# Tuning a minibinder against precorrin-2 C(20)-methyltransferase

A phenylalanine projects from a helix of the bacterial enzyme precorrin-2 C(20)-methyltransferase, close to the exposed edge of a beta strand. This ring, the strand and the neighbouring loops formed the site for a 75-residue minibinder. All structures and outcomes here were computed rather than measured, with effects on binding inferred from the interfaces of predicted complexes.

Target sequence: MQNGTLYGIGVGPGDPDLITLKAAKILQQVETVFAAASTKNSHSIAMEILSPHMNSDVPVVRLGFPMTRSKIELAHAWENNAHQVMEFLKQGRKAAFITLGDPMLYSTFGYMYRTIRNKAPDIPIEIVPGITSYQAGAAAAGEILAEAEESVAVISGALGAQNLKRIIHQTDNVVMLKVYRNYGKIMDMLDELGLMENATLISRCGLEDQEIIHDLRNRPDVPPPYLSLLLIRKNNRNG

Starting binder sequence: GLSITVIRDAGHPDQLEVQVKDTDSDDDEDNEKNYFSIKVPMENISIENLIMELREMKRQGKSIEEVRQFLQSLQ

Structure prediction before any mutation:
Amino acid sequence: MQNGTLYGIGVGPGDPDLITLKAAKILQQVETVFAAASTKNSHSIAMEILSPHMNSDVPVVRLGFPMTRSKIELAHAWENNAHQVMEFLKQGRKAAFITLGDPMLYSTFGYMYRTIRNKAPDIPIEIVPGITSYQAGAAAAGEILAEAEESVAVISGALGAQNLKRIIHQTDNVVMLKVYRNYGKIMDMLDELGLMENATLISRCGLEDQEIIHDLRNRPDVPPPYLSLLLIRKNNRNG
Amino acid sequence: GLSITVIRDAGHPDQLEVQVKDTDSDDDEDNEKNYFSIKVPMENISIENLIMELREMKRQGKSIEEVRQFLQSLQ
Repeated sequence: MQNGTLYGIGVGPGDPDLITLKAAKILQQVETVFAAASTKNSHSIAMEILSPHMNSDVPVVRLGFPMTRSKIELAHAWENNAHQVMEFLKQGRKAAFITLGDPMLYSTFGYMYRTIRNKAPDIPIEIVPGITSYQAGAAAAGEILAEAEESVAVISGALGAQNLKRIIHQTDNVVMLKVYRNYGKIMDMLDELGLMENATLISRCGLEDQEIIHDLRNRPDVPPPYLSLLLIRKNNRNG
Repeated sequence: GLSITVIRDAGHPDQLEVQVKDTDSDDDEDNEKNYFSIKVPMENISIENLIMELREMKRQGKSIEEVRQFLQSLQ
């Protein structure tokens, strides 16, 4: 029998109603769901989004990896996890690999996708896009991400704010993801650039404890919760 | 119904952890009547066979205790 199909599925950013119709349809058809989360919090959120749309008979397989900063150890863990997924698919079964947001942007799916294509190219992979955290965040905050000929750069704050200064000079708008880890350094950079009033913080968008702050000048310098992002505009749209 | 999660820890590739929760409980703490976690050696069952057995038990409406007994038989 032929290999089964892997469906790389973005489940959206938090609100279970922001899953795509295509994703929900596929989740009713798969024989298992794989999830790989960088933290316990992201896994719990993904399960809350997933559960209303999943066939209740299907178990979820959580693909874990060691808590380490070693890139070599992480690569080995991912290769081991990919091998287990490939062996499941080689038995002709359909599976989903789910991720928060979109599978093609800052996602654990990227490693799985590349590894399977390299090691088992005969396994069909279908990818279903998902609504990103910054799309949902912009909608919830009422913030227009870009107009006319404006540009948007999407960057990660996981390694600090070092590129923000350069990037903001080259773009009109910056979306900064994963801001919780280096919040103080990111705030220091925004203050240096004179952009504190031009930044909107969105935390846990679509969840019960969602927070939206349109001007950061008065927010206490306390790290925001996990799933926080910044929308930074070079030009003041309200002024 | 039952929420079943199979955990593949890359740090312990010789075993799988299976967490089972009875979703009919309105308890903010897990207890033995509505939640358990069991580690199963992969030498006793493949991950594919485990997933398919658990899926079938869920489809049949097996109780949390019946699933516990099955998993214990694999230890």

In the starting model, I4, V6 and R8 of the binder's first strand formed backbone hydrogen bonds along the target's V60, R62 and G64. The binder's first helix lay alongside, reaching from the target's F88 to its D57 loop. Each mutant was made from, and compared with, the baseline, meaning the best design up to that point.

## 1. M52->D

M52, on the binder's helix, rested against the target's R93. With aspartate in its place, the mutant ranked lower. Its placement on the target was too uncertain for contacts to be read. Although aspartate can pair with arginine, it may have been a poor substitute for methionine's long nonpolar surface.

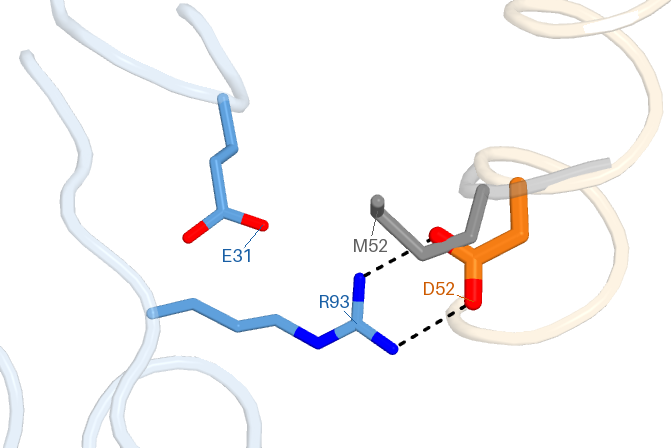
M52->D beside the target's E31 and R93, with the old side chain in gray, the new one in orange and target residues in blue. In every panel, a dashed line is a polar contact in that particular model; the discussion ignores those that don't recur across predictions.

## 2. I47->Q

Glutamine replaced the binder's I47, a helix residue that only grazed the target's V61 and Q84. The predicted loss was large, and the complex could not be modelled reliably. Such light contacts do not explain the result, though isoleucine may have helped to seat the helix against the rest of the binder.

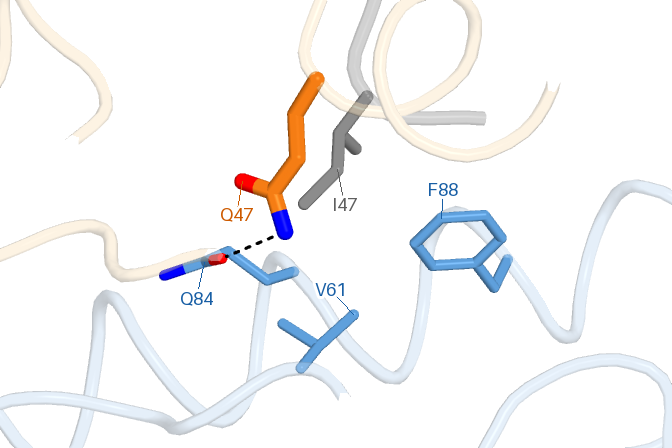
I47->Q with the target's V61, Q84 and F88.

## 3. I7->D

I7, on the binder's pairing strand, leaned on the target's R62 and was changed to aspartate. Predicted binding was weaker, and no dependable arrangement of the two chains emerged. Aspartate is a poor strand former, which may have outweighed any attraction to the arginine.

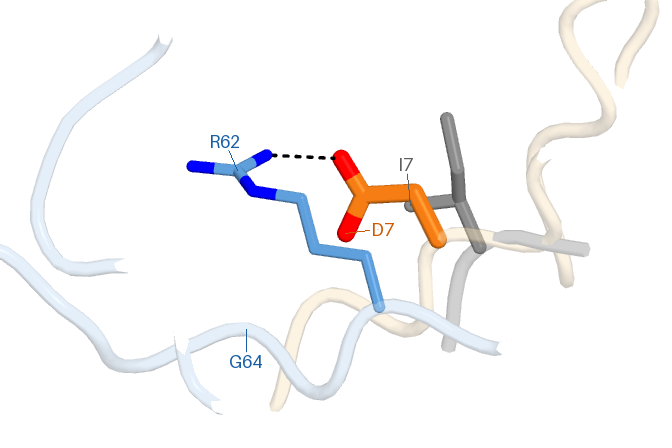
I7->D near the target's R62 and G64.

## 4. E48->Q

The binder's helix residue E48 touched the target's F88, Q91 and R93, forming a salt bridge with the last. Its neutral counterpart, glutamine, ranked about the same and was not carried forward. Q48 lay against the target's E87 and F88 without the salt bridge, suggesting that the charge pair was dispensable or that the new contact compensated.

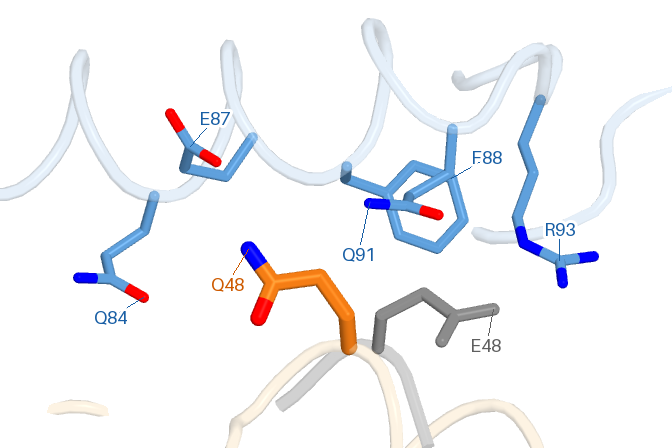
E48->Q among the target's Q84, E87, F88, Q91 and R93.

## 5. I7->Q

Glutamine took the place of the binder's I7, the strand residue lying against the target's R62. This mutant ranked far worse and gave no trustworthy picture of its contacts. Since a neutral polar residue also lost ground, aspartate's charge was probably not the whole problem at this position.

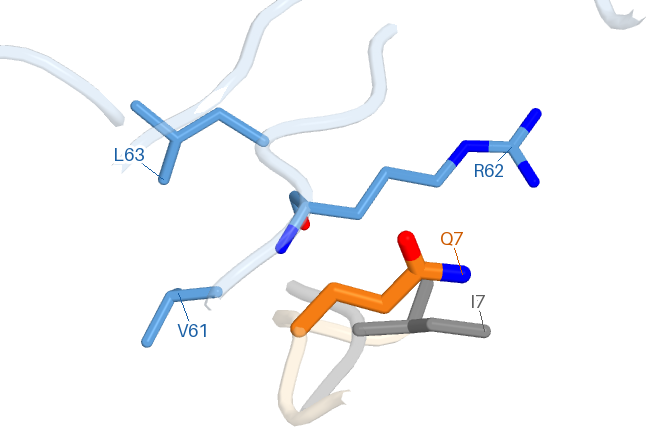
I7->Q, laid onto the baseline's pose, with the target's V61, R62 and L63.

## 6. K58->R

K58, on the binder's helix, hydrogen-bonded to the backbone of the target's S56 and touched its D57. Exchanging it for arginine brought a predicted loss, with the binder's position left in doubt. The positive charge was preserved, so arginine's broader polar tip may have fitted this loop less well.

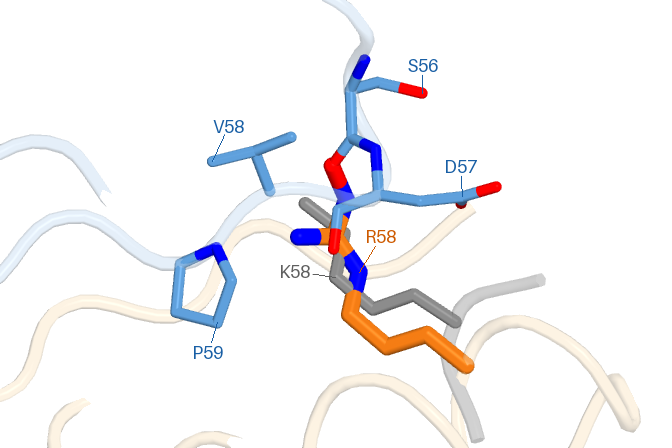
K58->R beside the target's S56, D57, V58 and P59.

## 7. M52->E

The binder's M52, the helix residue next to the target's R93, became glutamate. The mutant ranked worse, and its contacts could not be assigned with confidence. Both a shorter and a longer acid had now fallen behind methionine, consistent with a preference for nonpolar contact or with repulsion by the target's nearby E31.

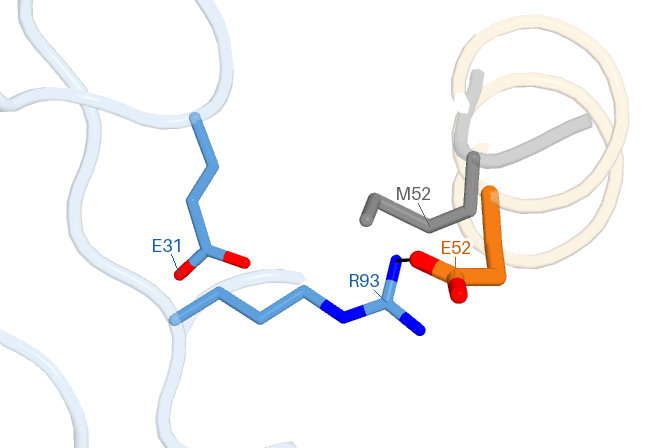
M52->E with the target's E31 and R93.

## 8. R59->F

Phenylalanine replaced the binder's R59, which reached from the helix to the target's D57. Predicted binding weakened, and the model offered no reliable docking geometry. An aromatic ring probably made a poorer neighbour for the acidic loop residue than a flexible, positively charged side chain.

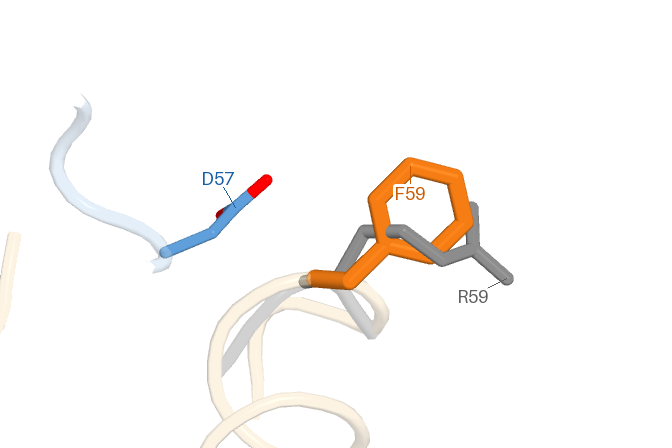
R59->F next to the target's D57.

## 9. I7->W

The binder's I7, in contact with the target's R62 across the paired strands, was changed to tryptophan. The mutant ranked lower, and how it sat on the target remained unclear. With acidic, neutral polar and bulky aromatic replacements all behind isoleucine, the position seemed to favor a compact, nonpolar, beta-branched side chain, a type well suited to strands.

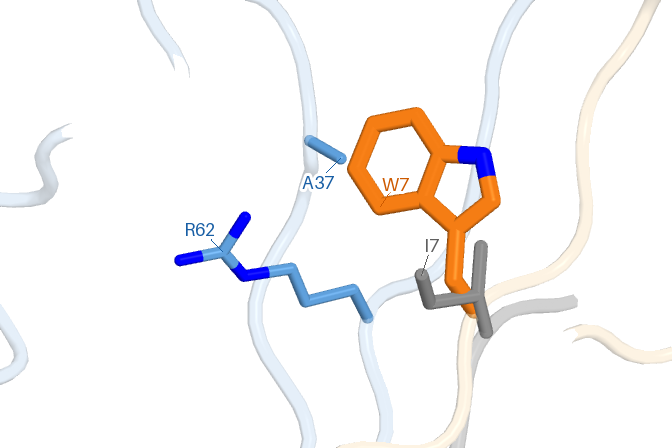
I7->W with the target's A37 and R62.

## 10. I51->V

I51, on the binder's helix, sat against a nonpolar patch made of the target's P59, V61 and F88. When it was shortened by one carbon to valine, the modelled interface improved, and this mutant became the baseline.

V51 retained the target's P59 and F88, while the binder's I47 now settled against the target's V61. Farther away, the binder's A10 gained contact with the target's P66. The smaller side chain may have let the binder seat itself more comfortably, which shows why a replacement should be judged across the whole interface.

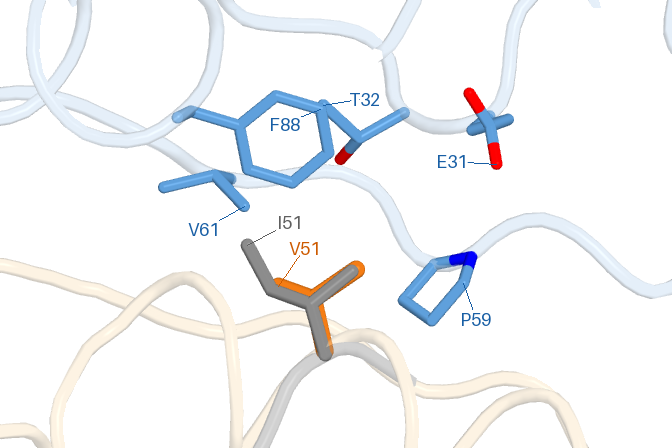
I51->V among the target's E31, T32, P59, V61 and F88.

## 11. K58->M

Methionine replaced the binder's K58, the helix residue that met the target's S56 backbone and D57. The result was a predicted gain, and M58 joined V51 in the baseline.

The hydrogen bond was gone, but M58 lay along the target's D57, V58 and P59. The binder's R59 also formed a salt bridge with D57, while its R55 lost touch with that target residue. Taken with the arginine result, this suggested that a slender nonpolar chain suited the loop's surface better than a charged one at position 58.

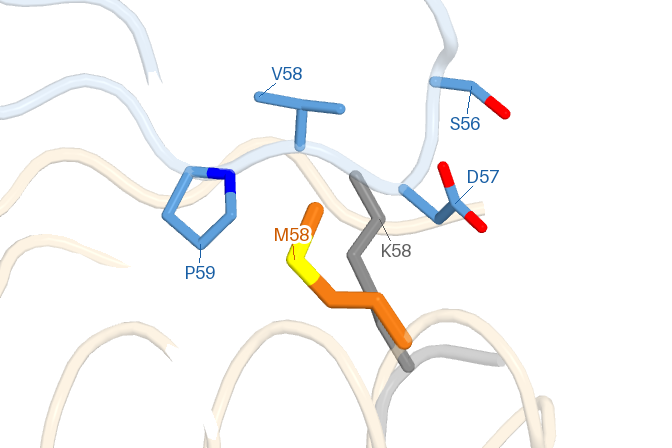
K58->M alongside the target's S56, D57, V58 and P59.

## 12. R55->L

The binder's helix residue R55, now touching the target's E31 and P59, became leucine. The modelled interface deteriorated sharply. L55 reached only the target's P59. Elsewhere, the binder's R8 lost its hydrogen bond to the target's N81 and its contact with Q84, and the binder's R59 no longer rested against the target's D57. Arginine's length and charge probably let it cover the proline while reaching the glutamate, which leucine could not do.

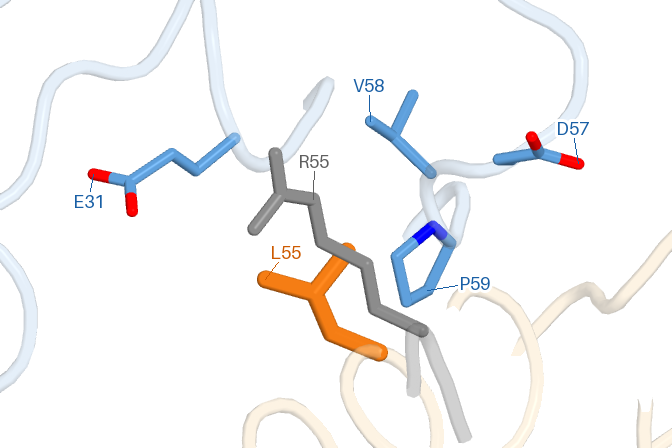
R55->L with the target's E31, D57, V58 and P59.

## 13. R8->G

In the baseline, the binder's strand residue R8 paired through its backbone with the target's R62 and G64, hydrogen-bonded to N80 and N81, and touched Q84. Replacing it with glycine made predicted binding much weaker. G8 kept the backbone pairing but none of the contacts with the target's helix. The side chain therefore appeared to matter greatly, although glycine's flexibility may also have loosened the strand.

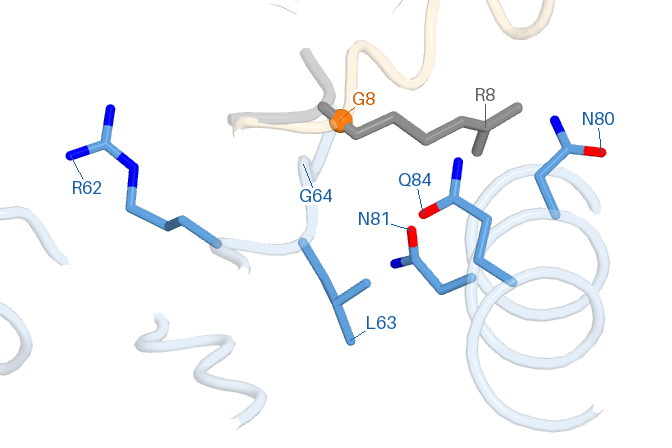
R8->G with the target's R62, L63, G64, N80, N81 and Q84.

## 14. A10->V

A10, in the loop after the binder's first strand, touched the target's F65 and P66. Valine there left the ranking essentially unchanged, so alanine stayed. V10 kept both contacts and added the target's G64, but the salt bridge between the binder's R59 and the target's D57 disappeared. The two changes may have cancelled, or neither may have counted for much.

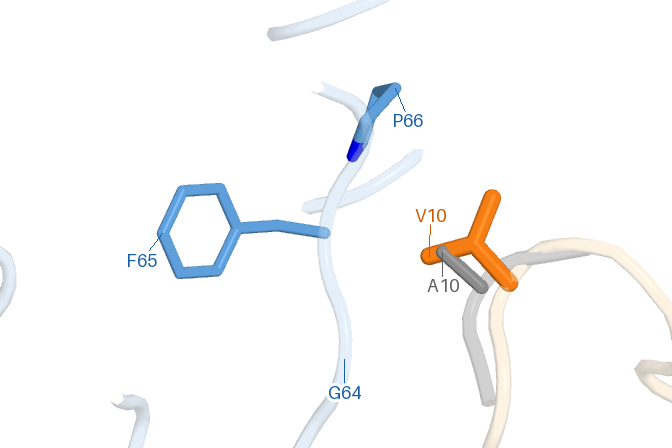
A10->V beside the target's G64, F65 and P66.

## 15. R8->Y

Tyrosine replaced the binder's R8, which paired with the target's strand and reached N80, N81 and Q84 on the target's helix. The mutant ranked higher and became the baseline, retaining V51 and M58.

Y8 preserved the backbone bonds to the target's R62 and G64. In place of the side-chain hydrogen bonds, it nestled against the target's L63, N80, N81 and Q84. The binder's A10 meanwhile traded the target's F65 and P66 for A77. Alongside the glycine result, this suggested that filling the space between strand and helix mattered most, and that a rigid ring did so better than flexible arginine.

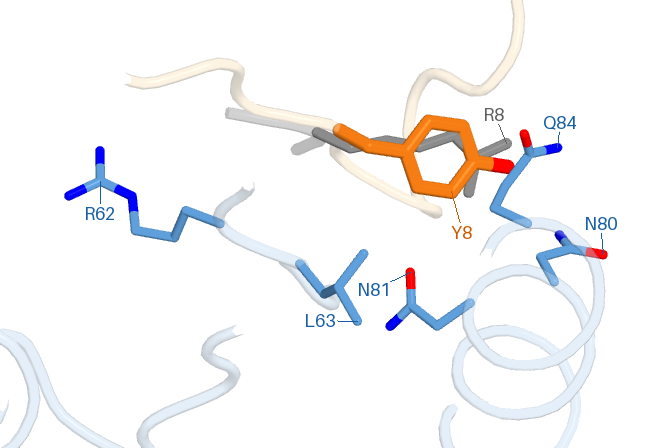
R8->Y among the target's R62, L63, N80, N81 and Q84.

## 16. V51->M

The binder's V51, resting on the target's P59 and F88 from the helix, was lengthened to methionine. A large predicted loss followed, and valine was retained. M51 touched the target's T32, P59, V60 and V61 but left F88. The binder's I4 gained the target's P59, whereas its I47 and M58 lost the target's V61 and V58, respectively. The longer chain probably displaced its neighbours, in keeping with valine's advantage over isoleucine.

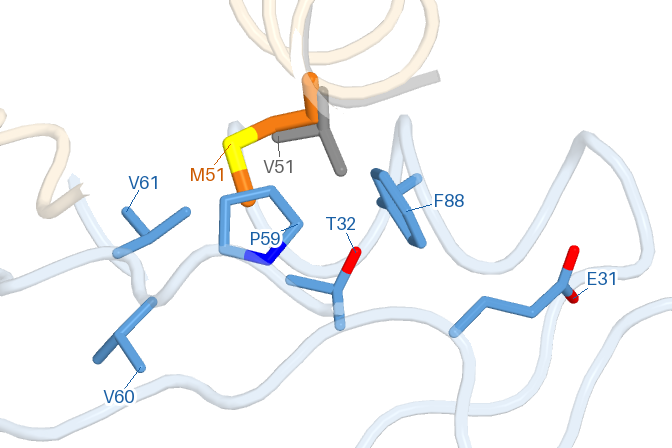
V51->M with the target's E31, T32, P59, V60, V61 and F88.

## The resulting design

The best design carried R8->Y + I51->V + K58->M. It ranked far higher than the start, and its interface was predicted with confidence.

Final binder sequence: GLSITVIYDAGHPDQLEVQVKDTDSDDDEDNEKNYFSIKVPMENISIENLVMELREMMRQGKSIEEVRQFLQSLQ

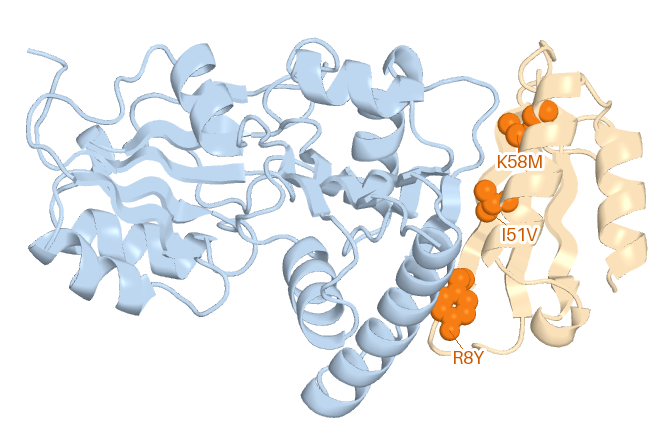
The whole final complex, with the target in pale blue, the binder in pale orange and the side chains from R8->Y + I51->V + K58->M as orange spheres.

## What this target wants from a binder

The predictions favored a binder strand whose positions 4, 6 and 8 paired with the backbone of the target's V60, R62 and G64. On that strand, they preferred isoleucine at 7, against the target's R62, and a large side chain at 8, where tyrosine did best in the space between the target's L63 and the adjoining helix.

On the binder's helix, they favored isoleucine at 47 and a small valine at 51 over the target's P59, V61 and F88 patch. Methionines suited binder positions 52, by the target's R93, and 58, along the target's D57 loop. Arginines were preferred at binder positions 55 and 59, facing the target's acidic E31 and D57. Binder position 48 tolerated glutamine, and position 10 tolerated valine.

The binder replacements that the predictions argued against were polar or bulky residues at 7, glycine at 8, glutamine at 47, a long side chain at 51, acids at 52, arginine at 58, and nonpolar substitutes for the arginines at 55 and 59.